# Designing a minibinder against a Galerucinae protein

The target is the 52 kDa repressor of the inhibitor of the protein kinase-like isoform X2, from Galerucinae, possibly just one domain of it.

Target sequence: MVFKCCVNGCNNYNKDAQMHIFPKDRALYDIWINKIDREDLKVKPMDRVRKSYRICTIHFGSKARYVGLRNKSTLKCDAIPSLFPNTVHRREG

Starting binder sequence: HFHFNMTEKFIEYIFKKLKNLSDSEKEYVKNMLKDLGEDAAENGESAEDLHLIIVDFLHLDFGFEFKDKKEEEELFNKVEELKQ

In silico complex, binder last:
């Protein structure tokens, strides 16, 4: 009955933060999926992910969002999530 | 529990905002709006939540941008009227 943010390490639900749908554009969708980097999402059809999963607003920088009425924010058409709990890339070594 | 009634009047309002939609694009928008309303009801989302998801849809899929805050408020009020 509620959406939990799909980002590993994020514990926000739709009561805690604004939730955003995944885009329909295949190229942008693939960028989001790669950034989120969840293997279980990578194997699901886009339609299922768009239906059942959301990502909360905290994973988007100010350049990806409009700030609208009542301190709400919505995504720009070219928005890409960029802010994740573990942004230090340790897998290189 | 409540529902959102995606009226023809609301759908036509969105068509006018997006301008110059093909018949196939109109069908896509209509079906997507109905799906978003049904999902909101199933997941206990408020009219505010549904409004934000619809705005995301318009931004992401069509590149739509509000001209001003009055236009954004207008859309919110129309979404709130859909609640049954």
């Amino acid at each position: 009955m509620v959406f939990k943010c799909c980002v590993n390490g994020c514990n926000n639900y739709n009561k805690d933060a604004q939730m955003h749908i995944f885009p329909k554009d295949r190229a942008l969708y693939d960028i989001w999926i790669n950034k989120i980097d969840r293997e279980d999402l990578k194997v699901k059809p886009m339609d299922r992910v768009r239906k059942s999963y959301r990502i909360c607003t905290i994973h988007f920088g100010s350049k990806a969002r409009y700030v609208g009425l009542r301190n709400k924010s919505t995504l720009k058409c070219d928005a890409i999530p960029s802010l994740f709990p573990n942004t230090v890339h340790r897998r290189e070594g | 529990h409540f529902h959102f009634n995606m009226t023809e009047k609301f759908i036509e309002y969105i068509f006018k905002k997006l301008k110059n939609l093909s018949d196939s694009e109109k069908e896509y928008v209509k079906n997507m709006l109905k799906d978003l309303g049904e999902d909101a009801a199933e997941n206990g989302e408020s009219a505010e939540d549904l409004h934000l998801i619809i705005v995301d849809f318009l931004h992401l899929d069509f590149g739509f941008e509000f001209k001003d805050k009055k236009e954004e408020e207008e859309l919110f009020n129309k979404v709130e009227e859909l609640k049954q």

Every structure and outcome here is computed, and none has been measured.

## Trial 1: E45I

What happens when the binder's loop residue Glu45 becomes isoleucine?

Result: The mutant is a far poorer predicted binder, and the starting design remains the incumbent. Glu45 rests against the target's Phe3, whereas the mutant cannot be placed reliably on the target. Isoleucine might seem a natural partner for an aromatic ring, but its branched shape may not suit this loop.

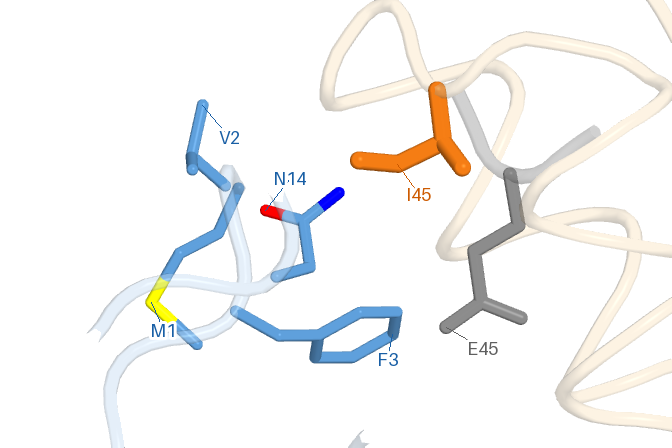
E45I near the target's Met1, Val2, Phe3 and Asn14, with the old side chain gray, the new one orange and target residues blue. In every panel, a dashed line is a polar contact in that particular model; the text follows the consensus of the predictions, so the two can differ.

## Trial 2: Y28D

How does aspartate compare with Tyr28 in the binder's second helix?

Result: The modelled interface improves, and Y28D is carried forward. Tyrosine merely lies against the target's Lys24, while aspartate forms a salt bridge with it, suggesting that this spot rewards complementary charge. Elsewhere, the binder's Asp39 gains a salt bridge to the target's Arg54, though binder Glu45 and Glu65 lose contacts.

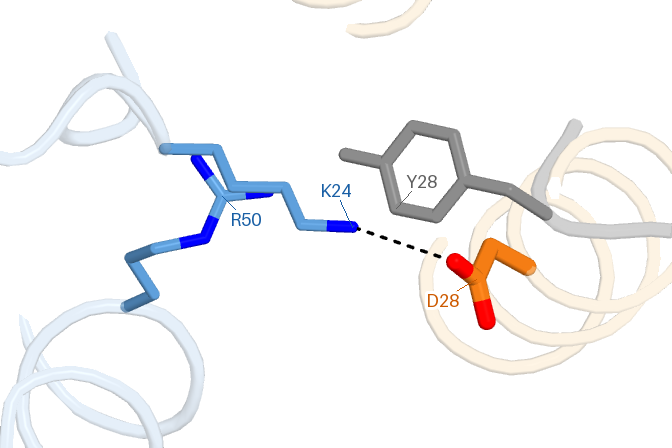
Y28D with the target's Lys24 and Arg50.

## Trial 3: G63K

What does lysine do in place of the binder's loop residue Gly63?

Result: G63K is predicted to boost binding greatly and joins the incumbent. Glycine only grazes the target's Cys77, but lysine settles against it, plausibly using the hydrocarbon part of its long side chain. A new salt bridge between binder Glu73 and target Arg70 may also contribute.

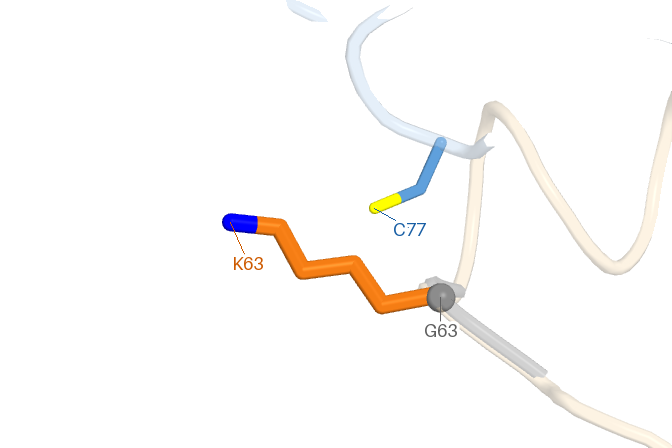
G63K with the target's Cys77.

## Trial 4: L52Y

How does the binder's third helix respond to tyrosine at Leu52?

Result: The calculation disfavors L52Y, so leucine stays. Leu52 touches the target's Gln18, Lys72 and Thr74. Tyrosine keeps the latter pair but loses Gln18, and the binder's Glu73 no longer pairs with target Arg70. The rigid ring may fit this site less well than leucine does.

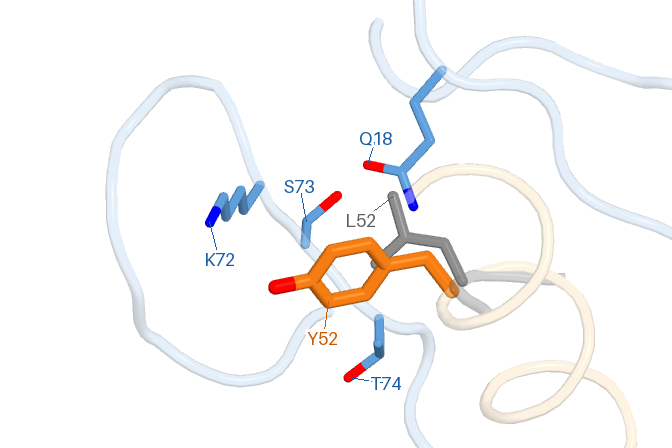
L52Y with the target's Gln18, Lys72, Ser73 and Thr74.

## Trial 5: K63E and F76I

What follows from combining K63E in the binder's loop with F76I in its fourth helix?

Result: The modelled interface deteriorates sharply, and neither mutation is kept. Glu63 still meets the target's Cys77, and Ile76 sits against target Leu69, which Phe76 only brushes. Binder Leu52 loses touch with target Thr74. These small shifts hardly explain the drop, and the charge reversal cannot be separated from the loss of the ring.

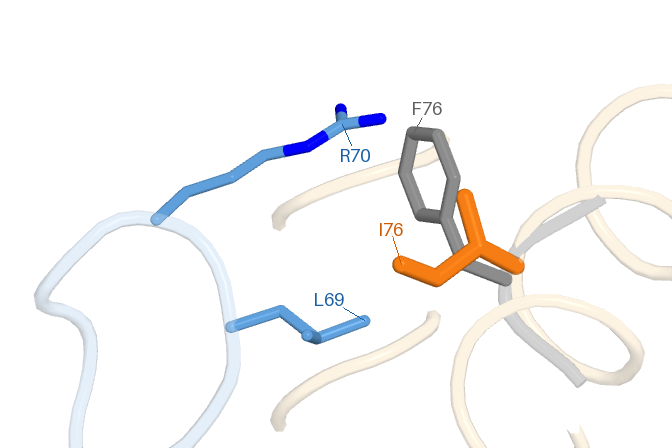
F76I with the target's Leu69 and Arg70.

## Trial 6: D35Y and D61W

How does the binder fare with aromatic residues at Asp35 in helix 2 and Asp61 in helix 3?

Result: The pair is computed to be highly unfavorable and is dropped. The mutant has no dependable bound structure. In the incumbent, Asp35 makes only glancing contact with the target's Lys51, while Asp61 forms a salt bridge with target Arg50 and a hydrogen bond to the backbone of target Lys24. Losing Asp61 is the likelier cause, though this trial does not isolate it.

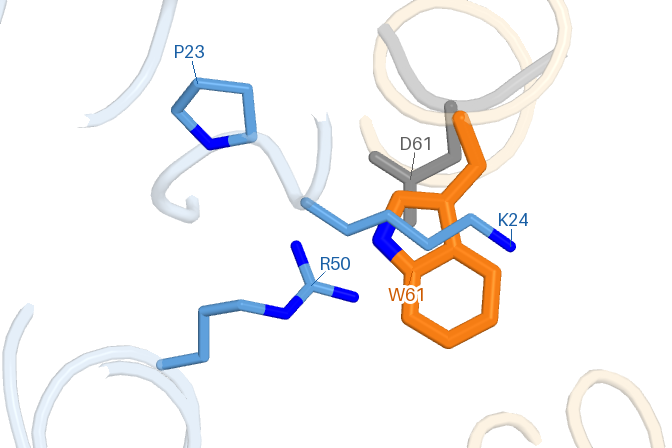
D61W, laid onto the earlier design's pose, with the target's Pro23, Lys24 and Arg50.

## Trial 7: E72Q

What is the effect of neutralizing Glu72 in the binder's fourth helix?

Result: Predicted binding is essentially unchanged, and the incumbent keeps glutamate. Glu72 touches the target's Gly68 and Leu69 and hydrogen-bonds to the Leu69 backbone. Glutamine retains only the packing against Leu69, so neither the charge nor that bond appears essential.

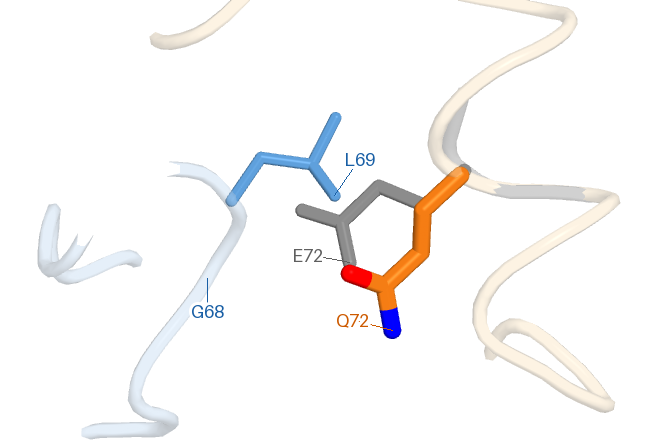
E72Q with the target's Gly68 and Leu69.

## Trial 8: N43T and D56T

What if threonine replaces both Asn43 in the binder's second helix and Asp56 in its third?

Result: These mutations are predicted to diminish binding and are set aside. Thr43 loses asparagine's hydrogen bonds to the target's Val2 and Asn14, along with its contact with Phe3. Thr56 gives up aspartate's bonds to target His20 and the Leu75 backbone, bonding to Thr74 instead. Binder Ile53 also leaves target His20 and Ile21. Either mutation could be responsible.

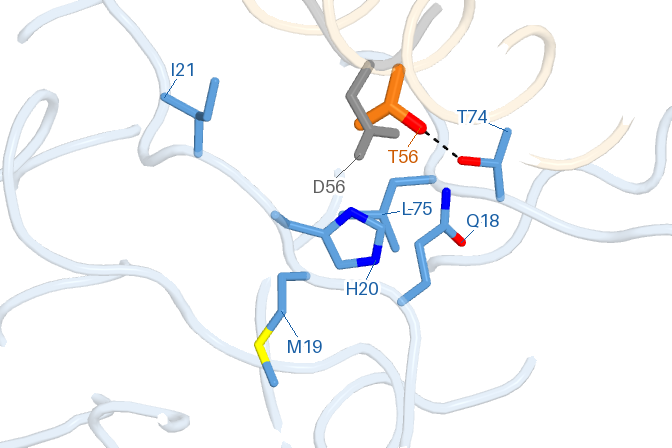
D56T with the target's Gln18, Met19, His20, Ile21, Thr74 and Leu75.

## Trial 9: F62M

How does methionine serve in place of Phe62 in the binder's third helix?

Result: The mutant is a poorer predicted binder, so Phe62 remains. Phenylalanine only skims the target's Lys24, and methionine has no lasting target contact. Along the same helix, Leu52 and Val55 lose target Thr74, and Ile53 loses target His20. The ring may therefore help hold the helix in position.

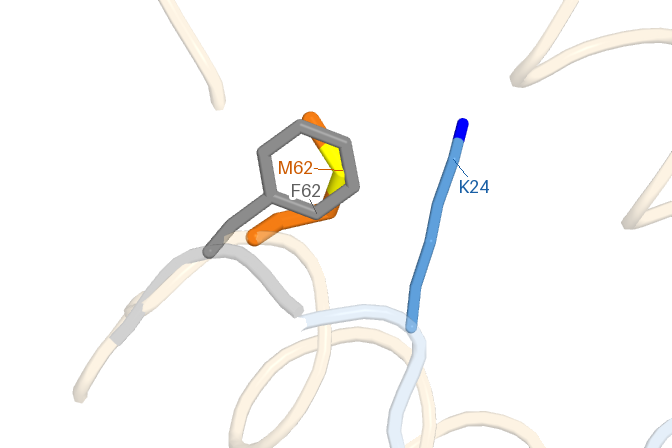
F62M with the target's Lys24.

## Trial 10: M32H

What comes of exchanging Met32 in the binder's second helix for histidine?

Result: M32H is strongly disfavored by the calculation and is not adopted. Methionine lightly touches the target's Ile21 and Arg50, and histidine only Arg50. Further away, binder Asn43 loses its hold on target Val2. The direct contacts explain little, but a polar ring might disturb packing that a flexible, nonpolar methionine supports.

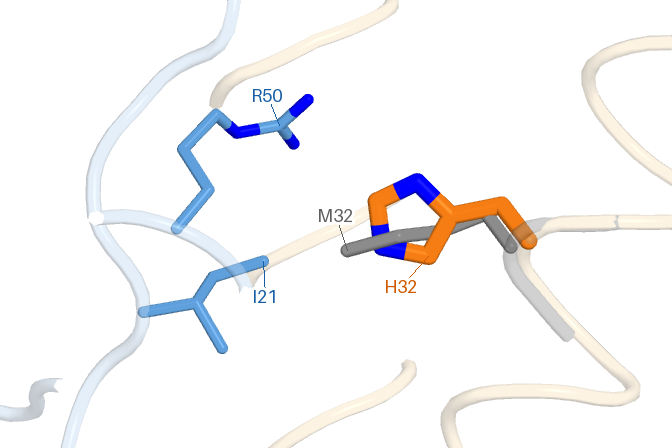
M32H with the target's Ile21 and Arg50.

## Trial 11: E48Q and H59I

How do E48Q and H59I, both in the binder's third helix, perform together?

Result: The pair is computed to be favorable, and both enter the incumbent. Glu48 rests on the target's Lys72, while glutamine has only faint contact there and with Arg70. His59 lies against target Tyr66 and hydrogen-bonds to Thr74 and the Leu75 backbone; isoleucine trades all this for packing against Cys77.

The binder's Asp56 also gains a hydrogen bond to the backbone of target Ile21, and binder Glu45 returns to Phe3. The helix may be seated better, but neither mutation can be credited alone.

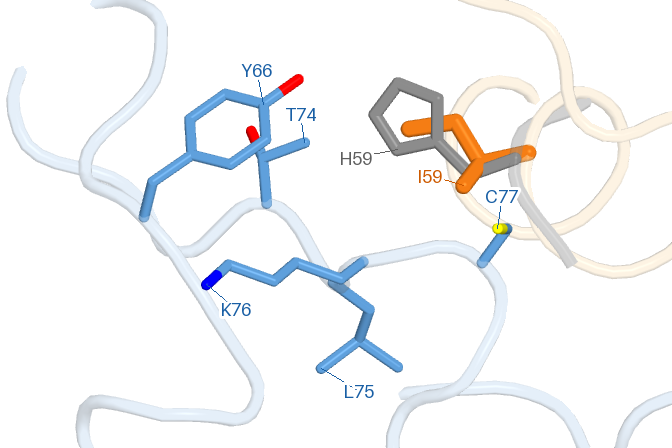
H59I with the target's Tyr66, Thr74, Leu75, Lys76 and Cys77.

## Trial 12: L52I

What happens when Leu52 in the binder's third helix becomes its isomer, isoleucine?

Result: Predicted binding falls steeply, and leucine is retained. Both side chains touch the target's Gln18 and Lys72, so their partners do not explain the difference, although binder Leu60 loses target Leu75. Taken with L52Y, this suggests that the position needs leucine's particular shape.

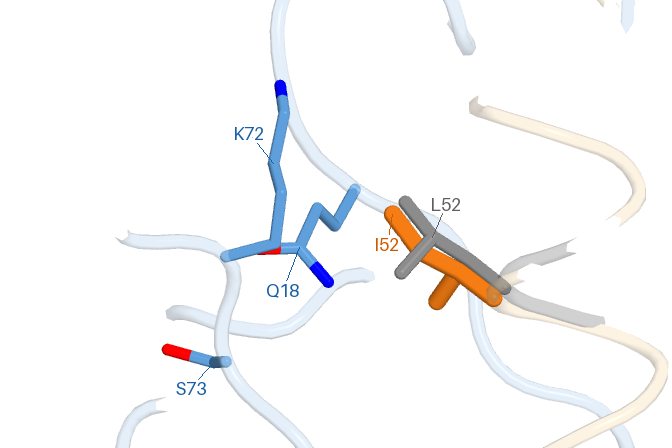
L52I with the target's Gln18, Lys72 and Ser73.

## Trial 13: E42L

What does leucine do at Glu42 in the binder's second helix?

Result: The calculation is about neutral on E42L, and the incumbent stands. Either residue makes only marginal contact with the target's Met1. Gains by binder Asp39 and Asn43 come alongside losses by Asp56 and Leu60. A nonpolar side chain seems to find little to cover here.

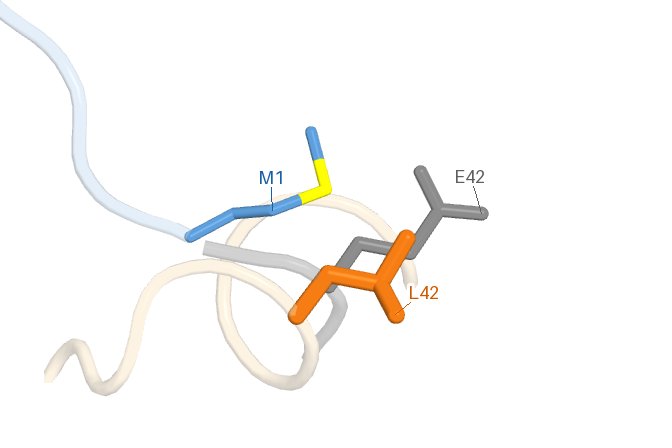
E42L with the target's Met1.

## Trial 14: L52F and D56E

How does the binder's third helix take larger side chains at both Leu52 and Asp56?

Result: The combination is a much poorer predicted binder and is discarded. Phe52 keeps the target's Gln18 and Lys72 and adds His20. Glu56 still hydrogen-bonds to His20, but switches its backbone partner from target Ile21 to Leu75. Binder Glu45 loses target Phe3, and Leu60 loses Leu75. Added bulk may displace the helix, though the blame cannot be divided.

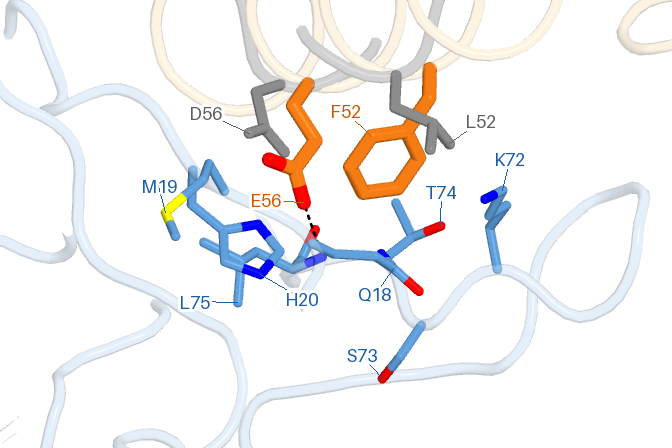
D56E and L52F with the target's Gln18, Met19, His20, Lys72, Ser73, Thr74 and Leu75.

## Trial 15: D39E and F57W

What is the outcome of D39E in the binder's second helix together with F57W in its third?

Result: The modelled interface deteriorates markedly, so both original residues stay. Asp39 forms a salt bridge with the target's Lys51, whereas the longer glutamate pairs with Arg54. Phe57 grazes target Ile21 and Arg50, and tryptophan only Ile21. Binder Asn43 and Glu45 both lose target Phe3, hinting at a shift that either mutation could cause.

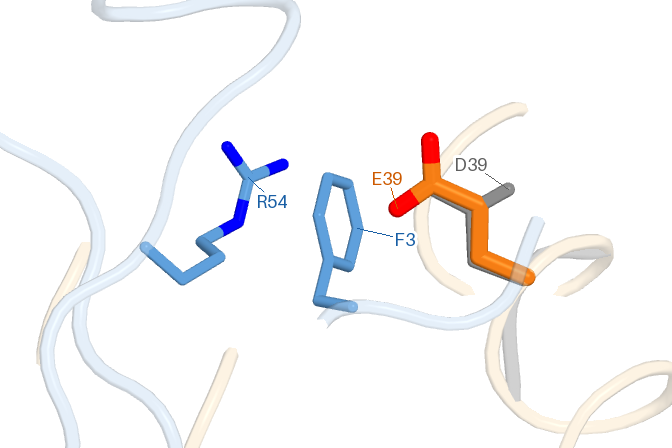
D39E, with the old binder laid onto the new pose, near the target's Phe3 and Arg54.

## Trial 16: D61R

What follows when Asp61 in the binder's third helix becomes arginine?

Result: D61R is predicted to diminish binding severely and is left out. Aspartate pairs with the target's Arg50 and bonds to the Lys24 backbone, while the mutant yields no trustworthy complex. A long, positive side chain is probably repelled by these basic residues. As in trial 6, replacing Asp61 goes with losing a well-defined bound structure, this time with no other mutation involved.

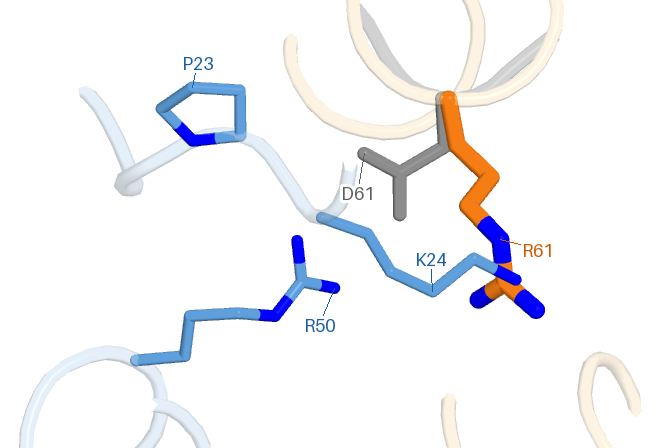
D61R, laid onto the earlier design's pose, with the target's Pro23, Lys24 and Arg50.

## Trial 17: E42D

What is the effect of shortening Glu42 in the binder's second helix to aspartate?

Result: The modelled interface is about as good as before, and Glu42 stays. Aspartate, like glutamate, scarcely reaches the target's Met1. Together with E42L, this suggests a peripheral position that is tolerant of length and charge.

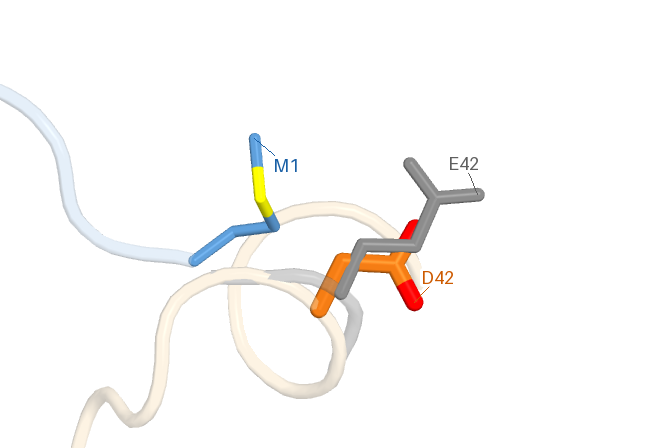
E42D with the target's Met1.

## The final design

The best design overall carries Y28D, G63K, E48Q and H59I. It is a far better predicted binder than the starting design, and its interface is modelled with confidence.

Final binder sequence: HFHFNMTEKFIEYIFKKLKNLSDSEKEDVKNMLKDLGEDAAENGESAQDLHLIIVDFLILDFKFEFKDKKEEEELFNKVEELKQ

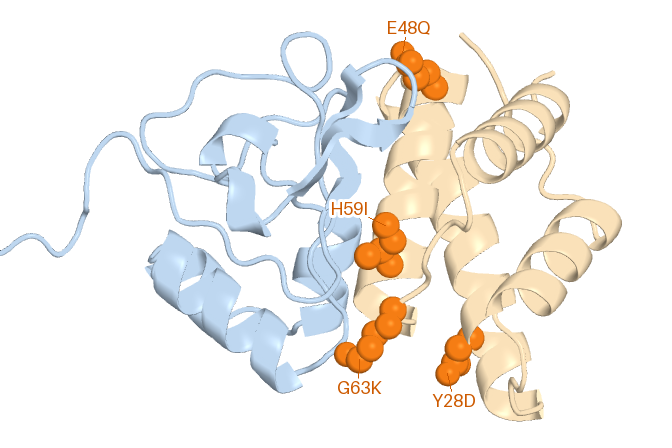
The final complex, with the target pale blue, the binder pale orange and side chains that differ from the start as orange spheres.

## What this target wants from a binder

The predictions favor acidic side chains facing the target's basic residues. The clearest case is binder Asp61, beside target Arg50 and Lys24. Aspartate is also preferred to tyrosine at binder position 28, near Lys24. Binder Asp39 and Glu73 pair with target Lys51 and Arg70, though neither is tested alone.

The binder's third helix carries much of the modelled interface. Leucine is favored at position 52, against target Gln18 and Lys72, while Ile53 and the short, hydrogen-bonding Asp56 meet target His20 and Ile21. Binder Ile59, Leu60 and Lys63 gather around target Cys77, and lysine at 63 is strongly favored over glycine. On the flanks, binder Asn43 and Glu45 meet target Phe3, and binder Glu72 and Phe76 meet target Leu69.

The calculations argue against a positive charge at binder position 61, tyrosine or isoleucine at 52, and isoleucine at 45. They also favor keeping Met32 and Phe62, despite their slight contact with the target. Binder positions 42 and 72 accept the substitutions tried, with no clear predicted gain or loss.